# Designing a nanobody against an HMA domain-containing protein

The target is an HMA domain-containing protein from Methanosarcinales, possibly a single domain of it.

Target sequence: MVMRTLEIRKIRFLIPHDRIDDVVSRIKEINKALEITVKGDEVQVAGDLRNAKMRKSILKLLWGESYG

The binder is a nanobody of 126 residues, numbered sequentially along its chain.

Starting sequence: QVQLVESGGGLVQPGGSLRLSCAASGSDFSENAMGWYRQAPGKQRELVAHIYSSGITTYADSVKGRFTISRDNAKNTVYLQMNSLKPEDTAVYYCNEDPSLTRGGVSVSLESDNSWGQGTQVTVSS

Backbone model:
């Protein structure tokens, strides 16, 4: 059996508007090379998202303490 | 395996309306975000409208106010109501699904390389 690797291309998320600047800054601290686009309350993060630890760090930032 | 079948496309005059449907099978439809994408000849596929599993929707600026995405989880179907169509809306329209989750007021969707259907052609011309 061949296990197919899932390639994540973008993370899209909706957060309260007053959190956006802080969240964007913190994502850049995790990986400065990621491309971040903001449209209203939606943020898109694109780039090399193959690293599972990096994705988990982003999700922990969004959802807080016990996500991971 | 997820299978996605788009329908409802056609030829329409500028200012007209179409309703696209996307039937999904073999998936946990209610747990996934759904998106409508379009690709015009010689261009890259672009996201047009997105609906999170929570029901919250987002749109590309070029279609905001004219298109409405909706879903019917009982029928495993997502729709795109397209009003006030313009020639620049001419494209093949595809649906796709992305894993998503909402927790603590934060909705997240993970766009991945999934299976694409054949699409449905929309042509807006007088």
């Amino acid at each position: 059996m061949v296990m197919r690797t899932l390639e994540i291309r973008k993370i899209r998320f909706l957060i309260p508007h007053d959190r956006i600047d802080d969240v964007v800054s913190r994502i850049k601290e995790i990986n400065k090379a990621l491309e971040i686009t903001v449209k209203g309350d939606e943020v898109q993060v694109a780039g090399d998202l193959r690293n599972a630890k990096m994705r988990k760090s982003i999700l922990k930032l969004l959802w807080g303490e016990s996500y991971g | 395996q997820v299978q996605l079948v788009e329908s409802g496309g056609g030829l329409v005059q500028p200012g007209g309306s179409l309703r696209l449907s996307c039937a999904a099978s073999g998936s946990d439809f209610s747990e996934n975000a759904m998106g409508w994408y379009r690709q015009a000849p010689g261009k890259q596929r672009e996201l047009v409208a997105h609906i999170y599993s929570s029901g919250i929707t987002t749109y590309a600026d070029s279609v905001k106010g004219r298109f409405t995405i909706s879903r019917d989880n009982a029928k495993n179907t997502v729709y795109l109501q397209m009003n006030s169509l313009k020639p620049e809306d001419t494209a093949v329209y595809y649906c796709n699904e992305d894993p998503s989750l909402t927790r603590g007021g934060v909705s997240v969707s993970l766009e991945s390389d999934n299976s694409w259907g054949q699409g449905t052609q929309v042509t807006v011309s007088s």

The site includes a target strand from Arg9 to Leu14, its flanking loops, Lys39 and Glu42 in strand structure, and the helical Leu59, Leu62 and Trp63. The binder's CDR3 loop pairs backbone to backbone along that first strand, while CDR2 and the framework lie against the target's Arg12, Leu14, Lys39 and Glu42.

All structures and binding effects here are model predictions, not experimental findings. Each trial alters the working design, meaning the best so far.

## 1. S109M, L110F and S112E

Would ordering S109M, L110F and S112E together give a better binder? No, the prediction is a far worse one, and all three are dropped.

In the starting CDR3, Ser109 pairs its backbone with target Arg12, Leu110 rests on target Ile8 and Ile11, and Ser112 touches target Leu6. The variant has no reliable modelled pose. Larger side chains may crowd the paired strands, but no single change can be blamed.

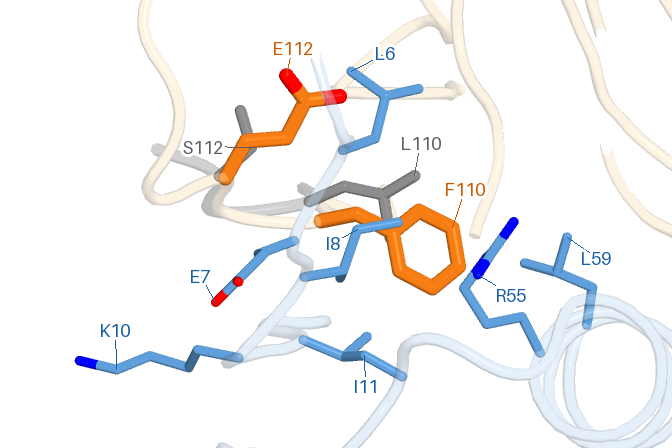
L110F and S112E near target Leu6, Ile8 and Ile11, with old side chains gray, new ones orange and target residues blue. Only one of the repeated predictions is pictured each time, with dashes for its possible hydrogen bonds; the text follows the consensus of the predictions, so the two can differ.

## 2. S112T

Does S112T make the binder bind the target better? Yes, predicted binding goes up, and Thr112 enters the working design.

Like serine, this CDR3 threonine lies against target Leu6, and the binder's neighboring Asp113 now also packs against target Glu7. The added methyl group plausibly suits the greasy leucine, and branching close to the backbone favors an extended chain.

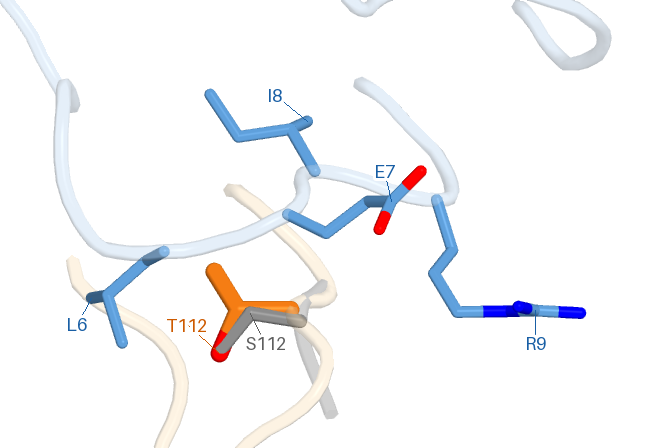
S112T beside target Leu6, Glu7, Ile8 and Arg9.

## 3. V108Y

Is the V108Y variant going to bind the target worse? No, it is predicted to bind about equally, and Val108 stays.

This CDR3 valine contacts target Leu59 and Trp63. Tyrosine also reaches target Ile11, Phe13 and Leu62, and the binder's Val106 picks up Leu62 too. However, Val106 loses its backbone hydrogen bond to target Trp63, and the binder's Asp98 loses its salt bridge to target Arg12. The gains and losses seem to cancel.

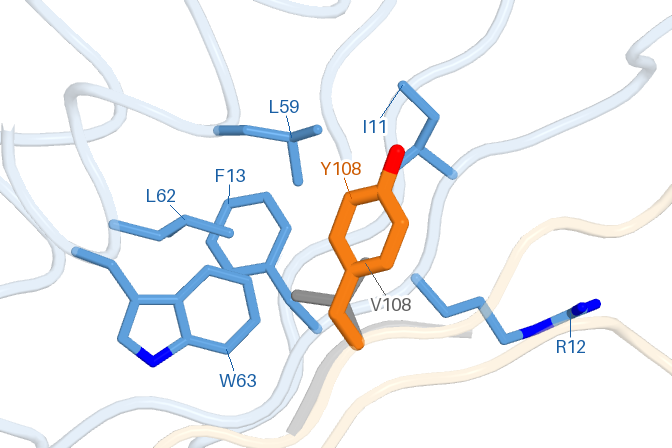
V108Y among target Ile11, Phe13, Leu59, Leu62 and Trp63.

## 4. E111Y

If the E111Y variant were made, would it lose its grip on the target? Yes, its predicted grip loosens greatly, so Glu111 is kept.

Glu111 in CDR3 bonds to the backbone of target Arg9 and Lys10, packs against Lys10 and Arg12, and forms a salt bridge with Arg12. With tyrosine, the binder cannot be placed with confidence. This positive stretch of the target probably needs the negative charge, though the ring's bulk may also interfere.

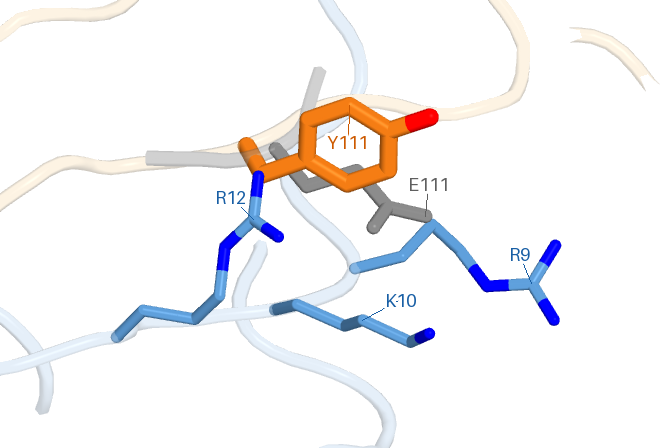
E111Y next to target Arg9, Lys10 and Arg12.

## 5. S109T

Is the S109T variant a stronger binder than the working design? Yes, it is predicted to be far stronger, and Thr109 is carried forward.

Either residue makes the same CDR3 backbone pairing with target Arg12. Elsewhere, the binder's His50 and Tyr52 settle against Arg12, and its Arg103 reaches target Tyr67. Meanwhile, binder Asp98 loses its salt bridge and Glu111 its packing with Arg12, and Arg103 gives up a backbone hydrogen bond to target Trp63. This exchange does not clearly explain so large a gain; threonine's preference for strands may steady the pairing.

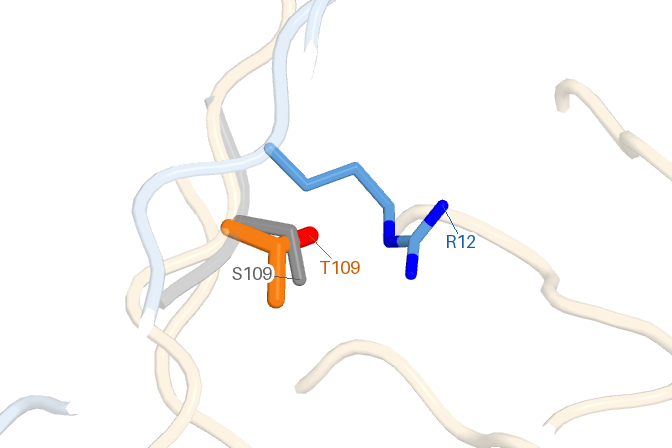
S109T beside target Arg12.

## 6. H50E, T58K and L110F

Would combining H50E, T58K and L110F yield a better binder? No, a far worse one is expected, and none is kept.

In CDR2, His50 lies against target Arg12 and Thr58 hydrogen-bonds to target Glu42, while CDR3's Leu110 covers target Ile8 and Ile11. The new charges look complementary, yet no dependable pose emerges. L110F also appeared in trial 1, which makes it a suspect, but neither trial isolates it.

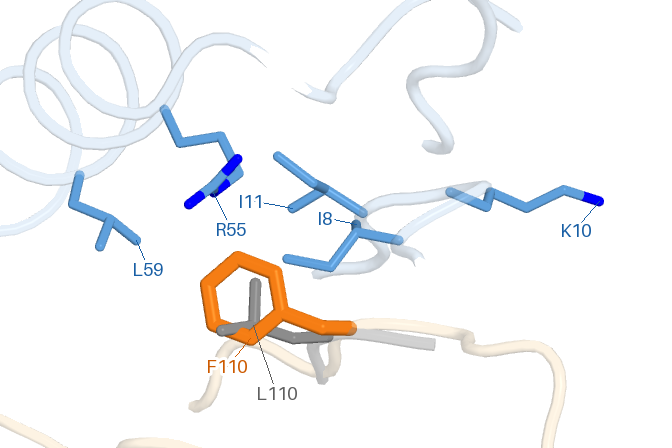
L110F near target Ile8, Ile11 and Leu59.

## 7. D113L

Does D113L improve binding to the target? No, the variant is predicted to bind worse, and Asp113 remains.

This CDR3 aspartate pairs its backbone with target Glu7 and packs against Glu7 and Arg9, despite sharing Glu7's negative charge. Leucine removes that repulsion but retains only the Arg9 contact. A greasy side chain apparently fits poorly among these charged neighbors, and the backbone pairing is lost.

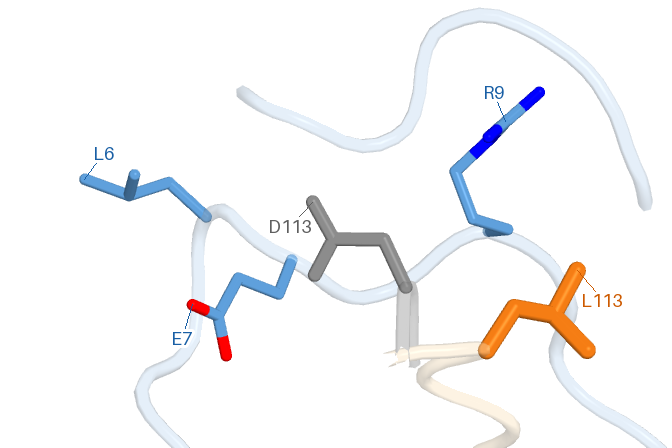
D113L beside target Leu6, Glu7 and Arg9.

## 8. R103Y

Is R103Y going to weaken binding? Yes, the computed binding is far worse, so Arg103 stays.

Arg103 in CDR3 lies against target Trp63 and Tyr67. Arginine is long and flexible, and its flat, positive tip associates well with aromatic rings. A stiff, neutral tyrosine may be unable to do the same, although the variant gives no trustworthy pose in which to check.

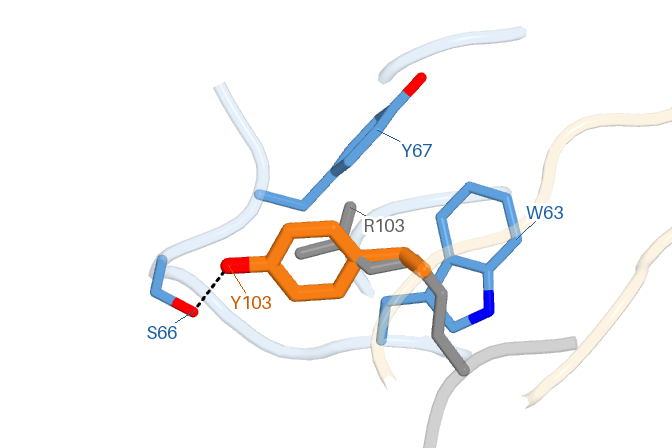
R103Y near target Trp63, Ser66 and Tyr67.

## 9. L110G

Would the L110G variant lose its hold on the target? Yes, its hold is predicted to loosen sharply, and Leu110 is retained.

Leucine at this CDR3 position nestles against target Ile8 and Ile11. With glycine, the modelled binder finds no settled position. Removing the side chain probably leaves those hydrophobic residues uncovered and makes the paired strand more flexible.

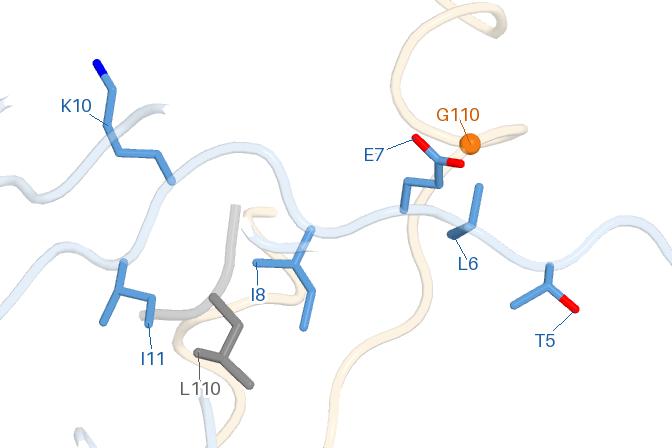
L110G, laid onto the earlier design's pose, near target Ile8 and Ile11.

## 10. D113Y

Is the D113Y variant stronger than the working design? No, it is predicted to be weaker and is set aside.

Like leucine in trial 7, tyrosine keeps the contact with target Arg9 but loses aspartate's packing and backbone bond with target Glu7. The shared loss suggests that larger, less polar side chains pull this end of CDR3 away from the target.

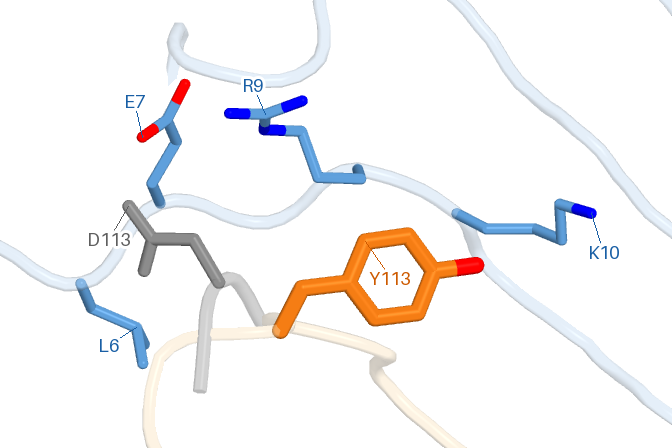
D113Y near target Glu7, Arg9 and Lys10.

## 11. D113N

Would ordering D113N give a better binder? No, the prediction is an equivalent one, so Asp113 stays.

Asparagine is nearly aspartate's shape, without the charge. It preserves the backbone bond to target Glu7 and the packing against Glu7 and Arg9, while removing the repulsion. Taken with leucine and tyrosine, this suggests that a compact polar side chain matters more here than charge.

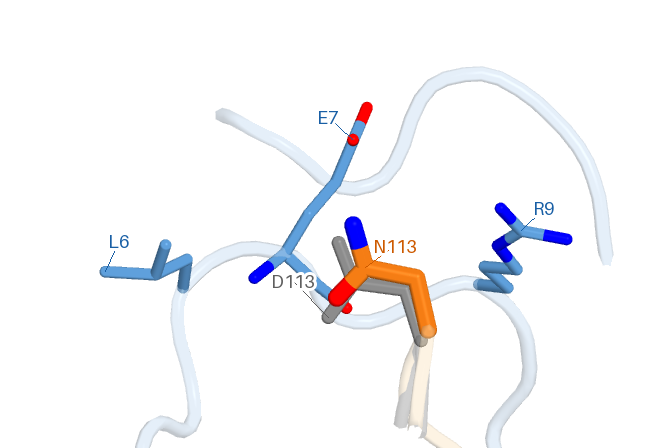
D113N alongside target Leu6, Glu7 and Arg9.

## 12. E31R, I56K and T102S

Do E31R, I56K and T102S together make the binder bind better? Yes, predicted binding rises, and all three join the working design.

Position 31 in CDR1 has no lasting target contact before or after. In CDR2, Lys56 rests on target Leu14 as isoleucine did, presumably through its hydrocarbon stem. In CDR3, Ser102 grazes target Trp63, where threonine had no stable contact.

Binder Thr58 also gains contact with Leu14. Binder Arg103 regains its backbone hydrogen bond to Trp63 but leaves target Tyr67, and Val106 loses its own bond to Trp63. These shifts offer no clear explanation, and no single change can take the credit.

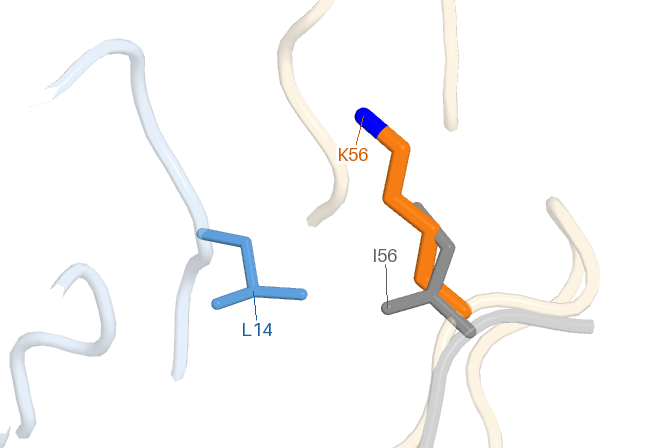
I56K beside target Leu14.

## 13. T109F

Is the T109F variant going to bind worse? Yes, far worse by prediction, and Thr109 is kept.

Threonine holds the CDR3 backbone pairing with target Arg12, whereas phenylalanine yields no credible pose. Serine and threonine both fit here, so the ring is probably too bulky. The methionine in trial 1 is consistent with that reading, though it came with other changes.

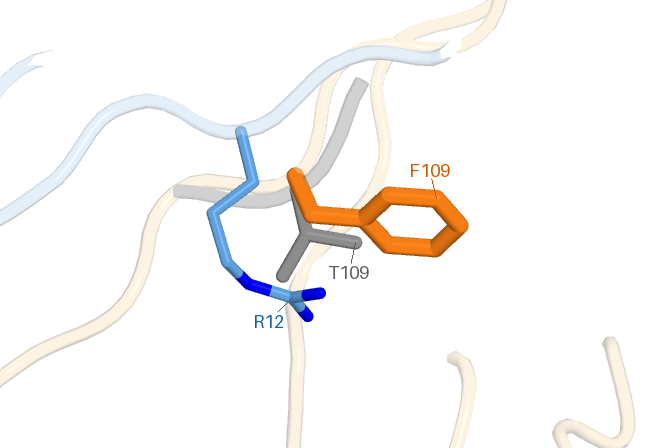
T109F next to target Arg12.

## 14. G105S

If G105S were made, would the binder lose its grip? No, its predicted grip stays about the same, and Gly105 remains.

This CDR3 glycine only brushes target Leu14, Ile15 and Pro16. Serine packs against Pro16, but the binder's Leu101 loses contact with target Trp63. There seems to be room for a small side chain, with no net benefit.

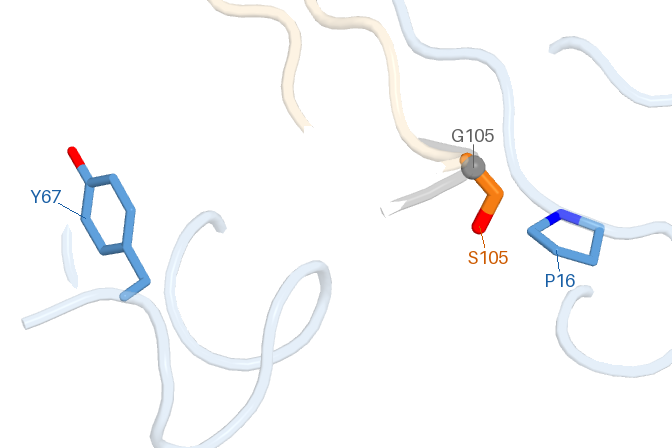
G105S near target Pro16 and Tyr67.

## 15. Y52R

Does Y52R make a stronger binder than the working design? No, it is expected to be far weaker, so Tyr52 stays.

This CDR2 tyrosine lies across target Arg12, Phe13 and Leu14 and hydrogen-bonds to target Glu42. With arginine, the pose becomes uncertain. Although it could in principle pair with Glu42, arginine lacks the ring and would bring positive charge close to Arg12; either could account for the loss.

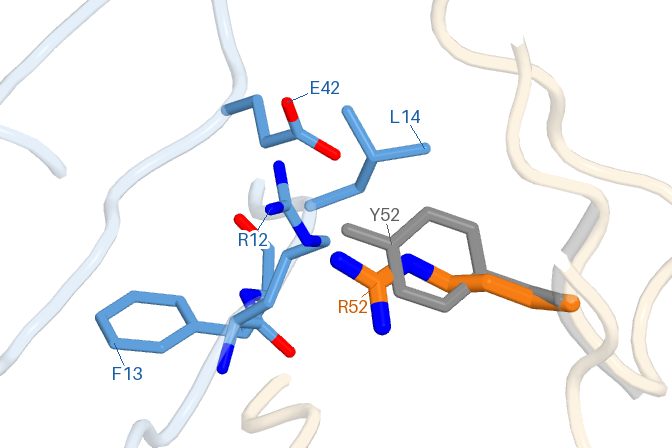
Y52R, laid onto the earlier design's pose, with target Arg12, Phe13, Leu14 and Glu42.

## 16. T109S

Would ordering T109S give a better binder? No, the prediction is a worse one, and threonine is retained.

Returning to serine preserves the CDR3 backbone pairing with target Arg12, but the binder's Asp113 stops packing against target Arg9. The outcome agrees with trial 5, supporting the inference that threonine's branch helps hold the strand in shape.

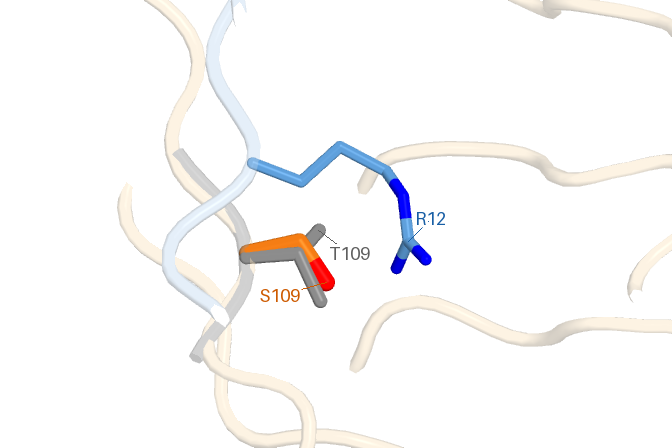
T109S beside target Arg12.

## 17. Y59H

Does Y59H help the binder bind the target? No, predicted binding stays about the same, and the binder keeps Tyr59.

Both tyrosine and histidine at this CDR2 position make a backbone hydrogen bond to target Lys39. Since that bond does not use the binder's side chain, exchanging the ring plausibly matters little.

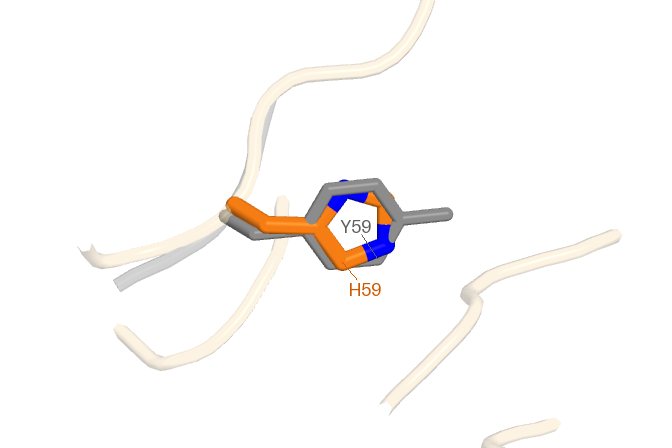
Y59H, with no target residue close enough to be drawn.

## The final design

The best design comes from trial 12 and carries E31R, I56K, T102S, S109T and S112T. It is predicted to bind far better than the start, with a confidently modelled interface.

Final sequence: QVQLVESGGGLVQPGGSLRLSCAASGSDFSRNAMGWYRQAPGKQRELVAHIYSSGKTTYADSVKGRFTISRDNAKNTVYLQMNSLKPEDTAVYYCNEDPSLSRGGVSVTLETDNSWGQGTQVTVSS

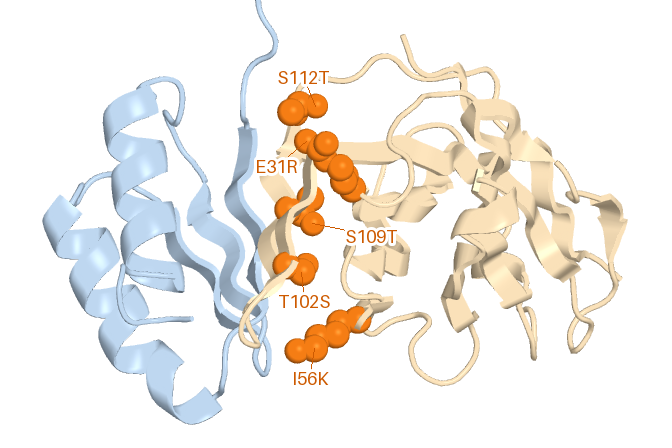
The whole final complex, with the target pale blue, the binder pale orange and side chains that differ from the start as orange spheres.

## What this target wants from a binder

The predictions favor a CDR3 that runs as an extended strand, pairing its backbone with the target between Glu7 and Leu14. Along it, they favor small, branched threonines at binder positions 109 and 112, leucine at 110 against target Ile8 and Ile11, and glutamate at 111 opposite target Arg12. Position 113 suits a compact polar residue, aspartate or asparagine, that preserves the backbone bond to target Glu7.

Beside that strand, the predictions favor the binder's Arg103 against target Trp63, and its Tyr52 across target Arg12 to Leu14 with a hydrogen bond to Glu42. Binder positions 59, 105 and 108 tolerate the alternatives tried, without gain.

The changes to avoid, by prediction, are tyrosine at binder positions 103 or 111, phenylalanine at 109, glycine at 110, arginine at 52, and leucine or tyrosine at 113. Phenylalanine at 110 remains suspect but untested alone. Overall, the modelled interface responds better to small refinements of the paired strand than to added bulk.